# An antibody Fv against an EfeO-type cupredoxin-like protein

Target, an EfeO-type cupredoxin-like domain-containing protein from an Actinomycetes bacterium: MNQPALTRSPGRASALRRSRLGLGVLAVLLSATFAACGESPDTPSAQYPTTSSTQPAPIAATVLITDGQFDPRSIEIAVGGSVTWKNEDVNPHLIVSATPNVIQSPLIGKAGTYTRTFSSPGEYPYYCTLRNTLKGTVTVR

Starting antibody Fv: VH: QVQLVQSGAEVKKPGASVKVSCKASGYNFNNYLMHWVRQAPGQGLEWMGRILPLGGIIKYAPRLQDRVTMTRDTSTSTVYMELSSLRSEDTAVYYCASDLPYGIYWGQGTTVTVSS VL: DVVMTQSPLSLPVTLGQPASISCKSSQSLDDGFDPLGLNWFQQRPGQSPRRLIYQVSERSPGVPDRFSGSGSGTDFTLKISRVEAEDVGVYYCLQEGDDYSLFGQGTRLEIK

Structure prediction before any mutation:
């Protein structure tokens, strides 16, 4: 076994860079502020199927590729909307979706971007083929 | 169906070079890593390197980087591994392997024998 | 230098009994390696290797649920809940990294 630890790639050093929490959930909680206090994030009925049913999906969104993660890992956009991936890692990335031809980037080099417009509703899981533990999801509604 | 078909067995003398091919079919060749792994007789697996055909992005095992060269031909969906300055300890079965979303697929292996 | 060390190197097991194989890195994997990039491979006699487990604990398609993987940090384990005759072979861990990957030295599983 002659495979020394020559790699000092910083791409995912501190990968545990914080648990990427504290993102979209705040938007859901803000809608609860309308309830005039005392109520946690929930609306009175709580029968809503998902957090996205009370707010229109955006027409543009950005996903950062940083510290070996997609940030945010999950994202929603409106039908006809666009997602831009921006690579902030030193290593290149190539992203593909399980659904053929929905997400298939070119090689995204350091500081590079890739933008995709989504025309069909659905959930589109994707991952980096250079690092298959790097996964995300685009939900189009 | 995914297939990786490797070139045939080689017998070489010390100091020579060998070039093994691996032809891929059944998936989008450009988008997925192809690895090379070898196994000397009675020994464990040794990772040699990988190539992403799109863009020709290559990483080599540090122990071999001075002697191994990987290339690809996207028009034939073929990856090549060339090992130079062969020694008797390079006698091994050489495998290509493709890392796909729901499985890893291996070539049949190519035996390279380096004999003095 | 990072080394992936398996133990035991030889594992004789009675048919139907459990088996457990350890894979440990010689140092932290936080820099240059994917902490979820631990894989387990099986090589039956005379065959190409096949991947049993990826991403520490995910079974590859077609792998029986008697195989399971676990671990974190520097310590990883492959377990076989009930060994069958077809499980004879050599098992390898593989740690994926940004620049290179590392196999463990292998564990030979045999039926007593």
């Amino acid at each position: 076994m002659n495979q020394p630890a020559l790699t000092r790639s910083p791409g995912r050093a501190s990968a545990l860079r914080r648990s990427r929490l504290g993102l979209g959930v705040l938007a859901v909680l803000l809608s609860a502020t309308f309830a005039a206090c005392g109520e946690s994030p929930d609306t009175p009925s709580a029968q809503y199927p998902t957090t996205s049913s009370t707010q229109p999906a955006p027409i543009a969104a950005t996903v950062l590729i940083t510290d070996g993660q997609f940030d945010p890992r999950s994202i929603e956009i409106a039908v006809g909307g666009s997602v831009t991936w921006k690579n902030e890692d030193v290593n290149p990335h190539l992203i593909v979706s399980a659904t053929p031809n929905v997400i298939q980037s070119p090689l995204i080099g350091k500081a590079g971007t890739y933008t995709r417009t989504f025309s069909s509703p659905g959930e589109y899981p994707y991952y980096c083929t250079l690092r298959n533990t790097l996964k995300g999801t685009v939900t189009v509604r | 169906q995914v297939q990786l078909v490797q070139s045939g067995a080689e017998v070489k003398k010390p100091g020579a070079s060998v070039k093994v091919s691996c032809k891929a079919s059944g998936y989008n060749f450009n988008n997925y890593l192809m690895h090379w792994v070898r196994q000397a007789p009675g020994q464990g697996l040794e990772w040699m390197g990988r190539i992403l055909p799109l863009g020709g992005i290559i990483k080599y095992a540090p122990r071999l980087q001075d002697r191994v060269t990987m290339t690809r031909d996207t028009s034939t969906s073929t990856v090549y591994m060339e090992l130079s300055s062969l020694r008797s300890e390079d006698t091994a079965v050489y495998y290509c392997a493709s890392d796909l979303p729901y499985g890893i697929y291996w070539g049949q292996g190519t035996t390279v024998t380096v004999s003095s | 230098d990072v080394v992936m060390t398996q133990s035991p190197l030889s594992l004789p097991v009675t048919l139907g009994q459990p088996a457990s194989i350890s894979c440990k890195s010689s140092q932290s994997l936080d820099d240059g390696f994917d902490p979820l990039g631990l894989n387990w491979f099986q090589q039956r006699p005379g065959q190409s290797p096949r991947r049993l487990i990826y991403q520490v604990s995910e079974r590859s398609p077609g792998v029986p649920d008697r195989f399971s993987g676990s671990g974190s940090g520097t310590d990883f384990t492959l377990k076989i809940s009930r060994v069958e005759a077809e499980d004879v072979g050599v098992y390898y861990c593989l740690q994926e990294g940004d620049d290179y990957s590392l196999f463990g030295q292998g564990t030979r599983l045999e039926i007593k």

HC and LC mark the antibody's heavy and light chains, each numbered sequentially rather than by an antibody scheme. Residues with neither label belong to the target.

The site centred on the target's loop from Thr129 to Thr133, flanked by the strand residues Tyr127 and Lys135. At the start, the HC covered a largely hydrophobic surface that included Leu94, Leu107 and Leu130, while the LC met a more polar edge around Arg131 and Thr133.

All structures and outcomes here were computed, and none was measured. Each step was compared with the baseline, the best design up to that point.

## Step 1: HC P101M

HC Pro101, in CDR-H3, rested against Tyr127. Replacing it with methionine was predicted to improve binding, and the variant became the baseline.

HC Met101 kept the Tyr127 contact, while the pose shifted and HC Tyr32 reached Val96. A longer, flexible side chain may fit the aromatic ring better, and removing proline may also have freed the loop's backbone.

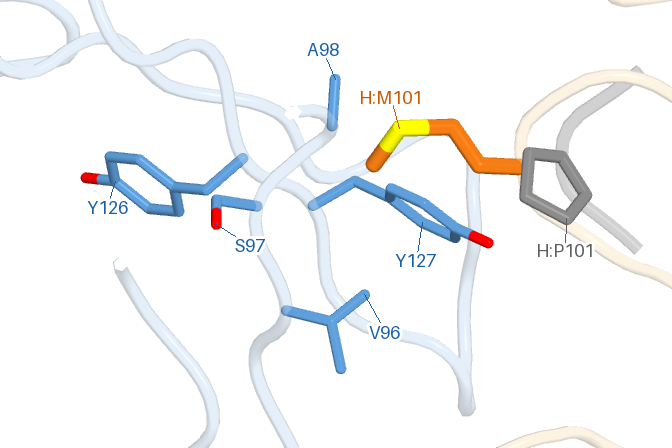
HC P101M near Val96, Tyr126 and Tyr127, with the old side chain in gray, the new one in orange and target residues in blue. Each close-up shows one of several predicted models, with close polar atoms joined by dashes; the text goes by what most predictions agree on, which may be fewer bonds.

## Step 2: LC E96Y

LC Glu96, in CDR-L3, only grazed Asn132 before this mutation to tyrosine. The change was predicted to impair binding and was dropped.

The tyrosine found no lasting contact, and the pose moved. So faint a lost contact explains little, though the ring may have fitted poorly among the antibody's own loops.

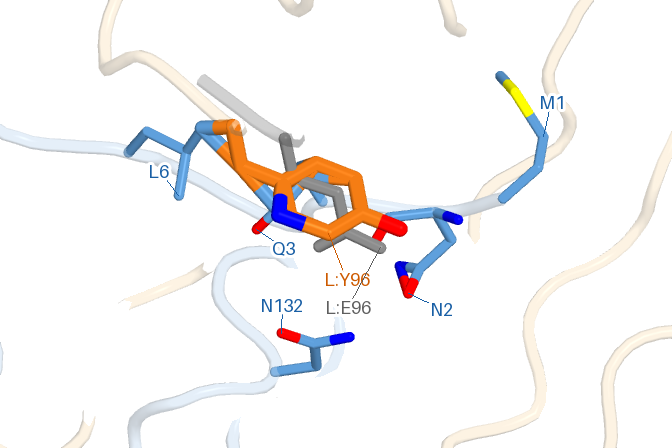
LC E96Y with Asn132 and N-terminal target residues including Met1 and Leu6.

## Step 3: HC G103N and LC L36D

HC Gly103, in CDR-H3, had no regular contact with the target, whereas LC Leu36, in CDR-L1, lay against Thr133. Together the mutations were predicted to improve binding, so both were carried forward.

HC Asn103 stayed off the target, and LC Asp36 still met Thr133. In the adjusted pose, LC Asp99 gained a hydrogen bond to Ser9. Aspartate may suit this polar edge, but neither mutation could be credited separately.

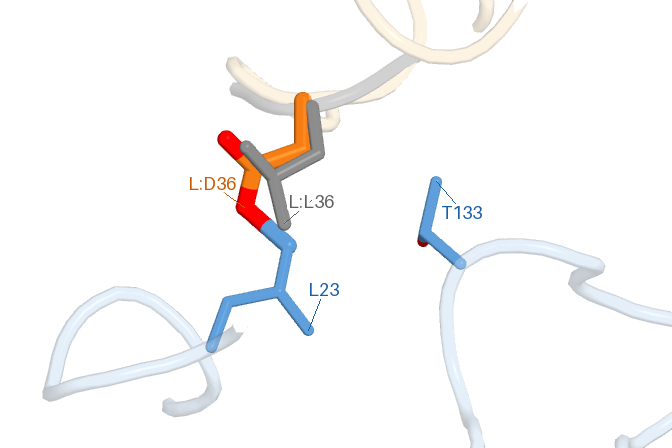
LC L36D with Leu23 and Thr133, the old binder laid onto the new pose.

## Step 4: HC N31R and HC L33Y

In CDR-H1, HC Asn31 touched Leu94 and hydrogen-bonded to Gln104 and, through its backbone, Thr129. HC Leu33 packed against Leu130. Predicted binding was greatly impaired by the pair, and the baseline stood.

The arginine kept the Leu94 and Thr129 contacts but exchanged Gln104 for the backbone of Ser105, while the tyrosine remained on Leu130. Although contacts formed elsewhere, CDR-H3 lost the hydrogen bonds from HC Asp99 to Asn132 and from the HC Leu100 backbone to Tyr127. The larger side chains may have pushed the loops out of register.

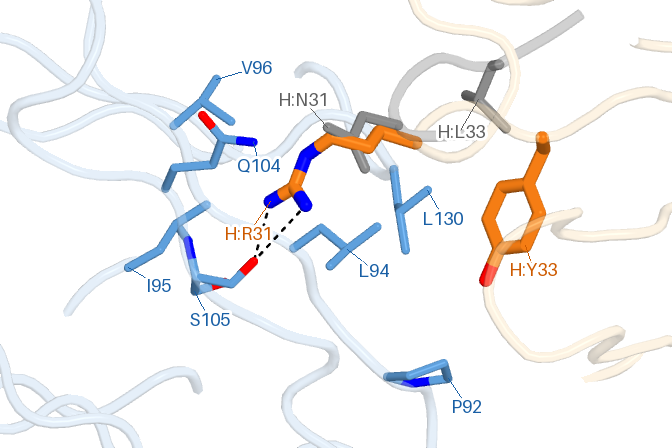
HC N31R and HC L33Y with target residues including Leu94, Gln104, Ser105 and Leu130.

## Step 5: LC F33D and LC Q55R

LC Phe33, in CDR-L1, made no persistent contact. LC Gln55, in CDR-L2, touched Thr133 and hydrogen-bonded to Lys135 and the Asn132 backbone. These mutations were predicted to impair binding severely and were discarded.

LC Asp33 picked up a hydrogen bond to Gln69. LC Arg55, however, lost the glutamine's hydrogen bonds and brought a positive charge close to Lys135, while LC Asp34 lost its bond to Thr133. Repulsion and a broken polar network were plausible causes, though the arginine was not tested alone.

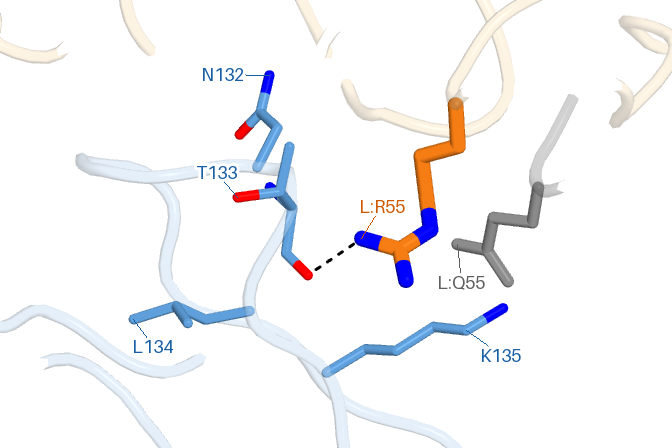
LC Q55R beside Asn132, Thr133, Leu134 and Lys135.

## Step 6: HC N31F and HC Y32I

HC Asn31 contacted Leu94, Gln104 and Thr129, and its neighbour HC Tyr32 lay against Val96 and Thr129. Making both strictly hydrophobic was predicted to impair binding, and neither mutation was kept.

The phenylalanine spread across Leu94, Val96 and Gln104 but could not hydrogen-bond through its side chain, and HC Asn28 bonded to Gln104 instead. The isoleucine reached only Thr129. As in step 4, the HC Leu100 bond to Tyr127 disappeared, suggesting that reshaping CDR-H1 unsettled CDR-H3.

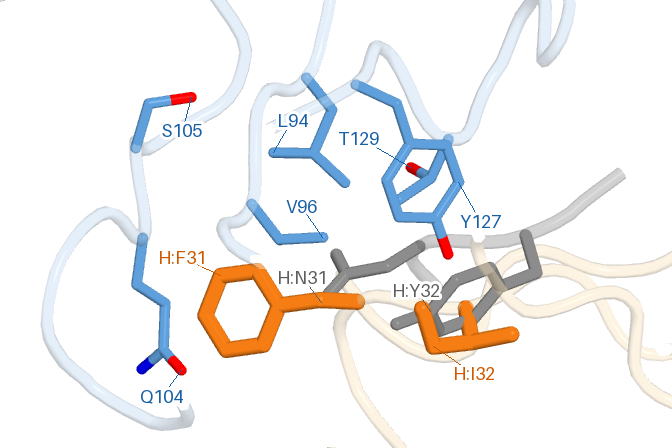
HC N31F and HC Y32I with target residues including Leu94, Val96, Gln104 and Thr129.

## Step 7: LC D34G and LC Y100H

LC Asp34, in CDR-L1, touched Thr133 and hydrogen-bonded to it. LC Tyr100, in CDR-L3, had no stable contact in this baseline. The variant was set aside because it was predicted to impair binding.

Neither new residue engaged the target, and the antibody adopted a different pose. Losing the carboxylate probably removed a polar anchor, although the histidine may also have contributed.

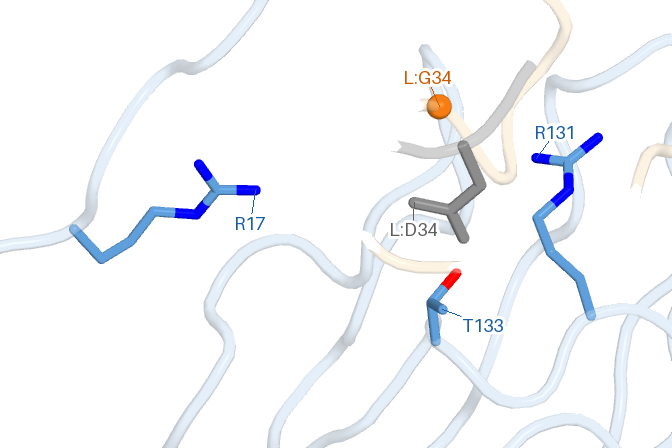
LC D34G with Arg17, Arg131 and Thr133.

## Step 8: HC L33Y, HC M34R and HC M101P

HC Leu33 sat on Leu130, HC Met34 made no target contact, and HC Met101 touched Tyr127 and Asn132. This combination, which reversed step 1, was predicted to impair binding greatly and was not retained.

In a different pose, the tyrosine still met Leu130, the arginine stayed off the target, and the proline touched only Tyr127. HC position 34 usually points into an antibody's core, where a charge could distort CDR-H1, but any of the mutations might have played a part.

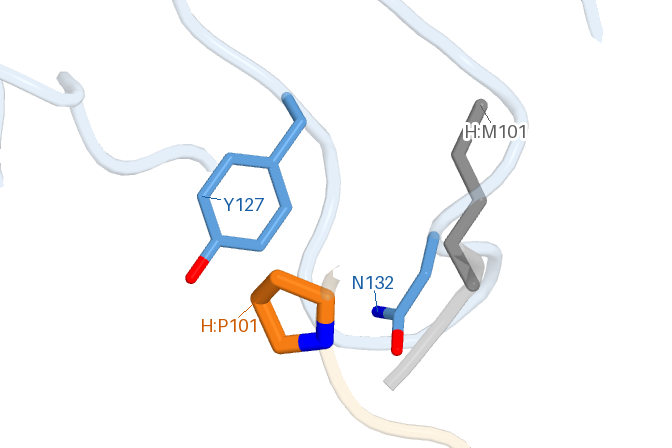
HC M101P with Tyr127 and Asn132, the old binder laid onto the new pose.

## Step 9: HC Y32D and HC L52V

HC Tyr32 covered Val96 and Thr129, while HC Leu52, in CDR-H2, packed against Leu130. With both shortened, binding was predicted to be heavily impaired, leaving the baseline in place.

No reliable pose emerged, so new contacts could not be assigned. The pair presumably removed hydrophobic packing while placing a charge near a nonpolar surface.

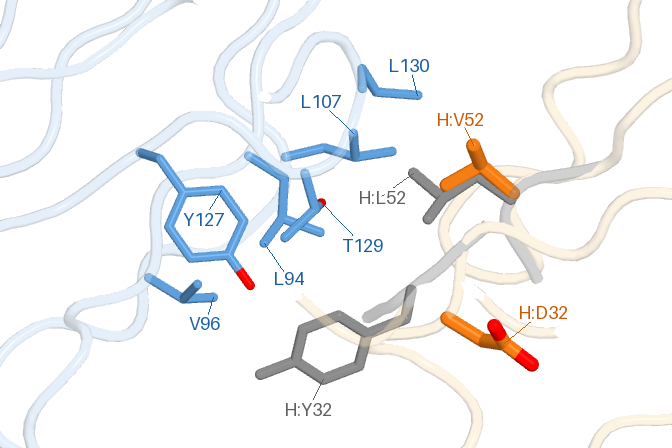
HC L52V and HC Y32D laid onto the earlier design's pose, with target residues including Val96, Thr129 and Leu130.

## Step 10: HC L54A, HC I104F and LC G32D

HC Leu54, in CDR-H2, rested on Leu94 and Leu107. HC Ile104, in CDR-H3, and LC Gly32, in CDR-L1, had no regular target contacts. The trio was predicted to improve binding and formed the new baseline.

The alanine merely brushed Leu94 and Leu107, the other new residues stayed clear of the target, and the LC Asp99 bond to Ser9 was lost as the pose shifted. The contacts did not explain the gain. Relief of crowding or better loop support was possible, but no mutation was isolated.

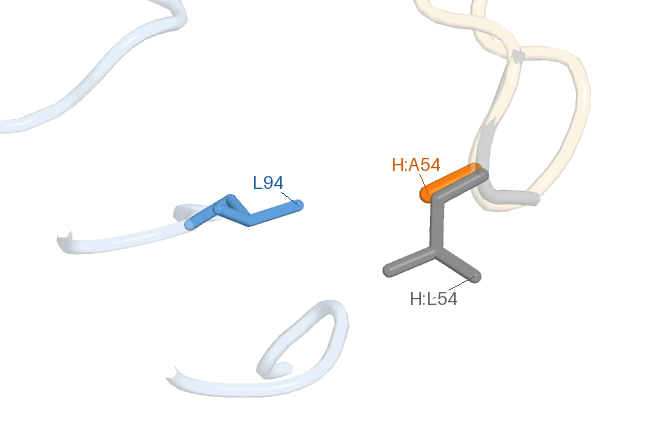
HC L54A with Leu94, the old binder laid onto the new pose.

## Step 11: LC D36N

LC Asp36 lay against Thr133. Swapping it for its neutral amide was predicted to leave binding essentially unchanged, so aspartate stayed.

Asparagine made the same contact in a shifted pose, implying that the negative charge mattered little here.

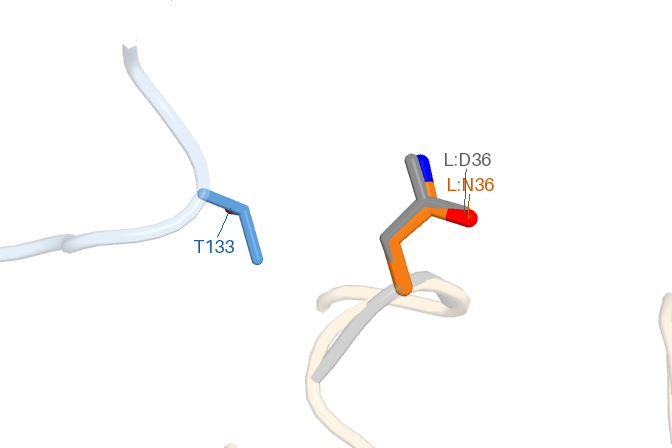
LC D36N with Thr133, the old binder laid onto the new pose.

## Step 12: LC D36W

The same aspartate beside Thr133 was next replaced with tryptophan. Predicted binding was neither clearly improved nor impaired, and the baseline was retained.

The indole also settled against Thr133 as the pose adjusted. Such tolerance suggested an open position and weakened the idea that aspartate's polarity explained step 3.

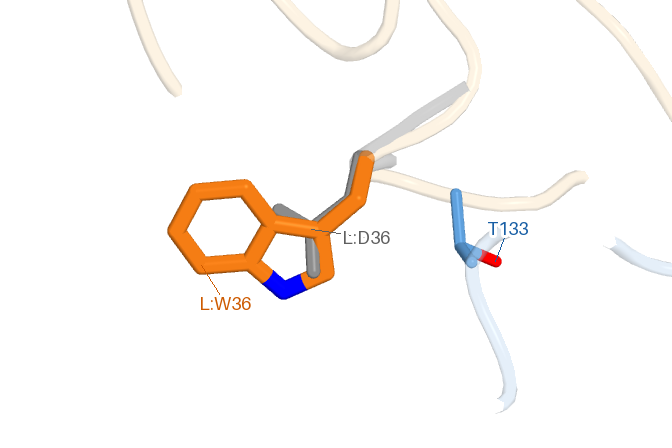
LC D36W with Thr133, the old binder laid onto the new pose.

## Step 13: HC L33Y, HC L52V and LC S28D

HC Leu33 and HC Leu52 both touched Leu130, the latter now also reaching Leu94. LC Ser28, in CDR-L1, was away from the target. The mutations were predicted to impair binding sharply, and none was adopted.

The pose changed, with tyrosine and valine still on Leu130, the valine no longer reaching Leu94, and the aspartate making no contact. Every variant carrying HC L33Y or HC L52V had suffered a large predicted loss. That suggested a close fit around Leu130, although neither mutation was tried alone.

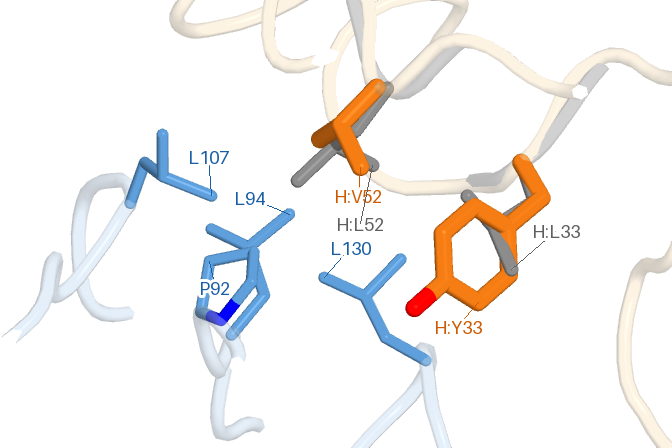
HC L52V and HC L33Y with Pro92, Leu94, Leu107 and Leu130, the old binder laid onto the new pose.

## Step 14: HC I57V and LC Q27G

HC Ile57, in CDR-H2, packed against Pro92 and Leu107, while LC Gln27, in CDR-L1, did not engage the target. The pair was predicted to have little effect on binding and was not carried forward.

Valine preserved both contacts in a shifted pose, and glycine added none. A slightly smaller branched side chain apparently sufficed.

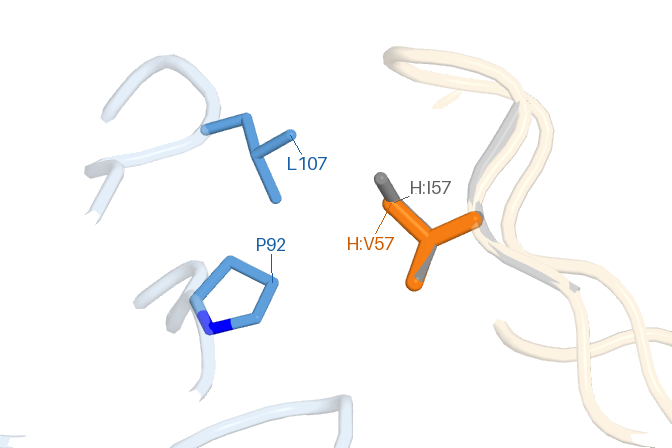
HC I57V with Pro92 and Leu107, the old binder laid onto the new pose.

## The resulting design

The best design overall came from step 10: VH: QVQLVQSGAEVKKPGASVKVSCKASGYNFNNYLMHWVRQAPGQGLEWMGRILPAGGIIKYAPRLQDRVTMTRDTSTSTVYMELSSLRSEDTAVYYCASDLMYNFYWGQGTTVTVSS VL: DVVMTQSPLSLPVTLGQPASISCKSSQSLDDDFDPDGLNWFQQRPGQSPRRLIYQVSERSPGVPDRFSGSGSGTDFTLKISRVEAEDVGVYYCLQEGDDYSLFGQGTRLEIK

It carried HC L54A, P101M, G103N and I104F, with LC G32D and L36D. Its interface was modelled with confidence, and its predicted binding was greatly improved over the start.

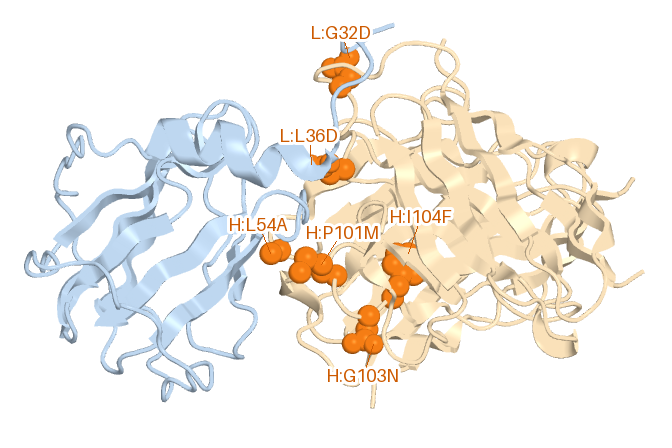
The final complex, with the target in pale blue, the binder in pale orange and side chains that differ from the start as orange spheres.

## What the target wants from a binder

The predictions favored closely fitted hydrophobic side chains on the HC: leucines at 33 and 52 against Leu130, isoleucine or valine at 57 against Pro92 and Leu107, and methionine at 101 against Tyr127 and Asn132. That methionine was the only gain traced to a single mutation. HC Asn31 and HC Tyr32 were best left in place by Thr129, while HC position 54 did not need a large side chain.

At the polar edge, the predictions favored hydrogen-bonding partners: HC Asp99 for Asn132, LC Gln55 for Asn132 and Lys135, and LC Asp34 for Thr133, with a salt bridge to Arg131 in the final model. LC position 36 accepted acidic, amide and aromatic side chains alike.

Tyrosine at LC position 96 was disfavored on its own. On the less certain evidence of combined mutations, the predictions also argued against a positive charge beside Lys135, extra bulk or charge in CDR-H1, shortening HC Leu52 and removing the LC Asp34 carboxylate.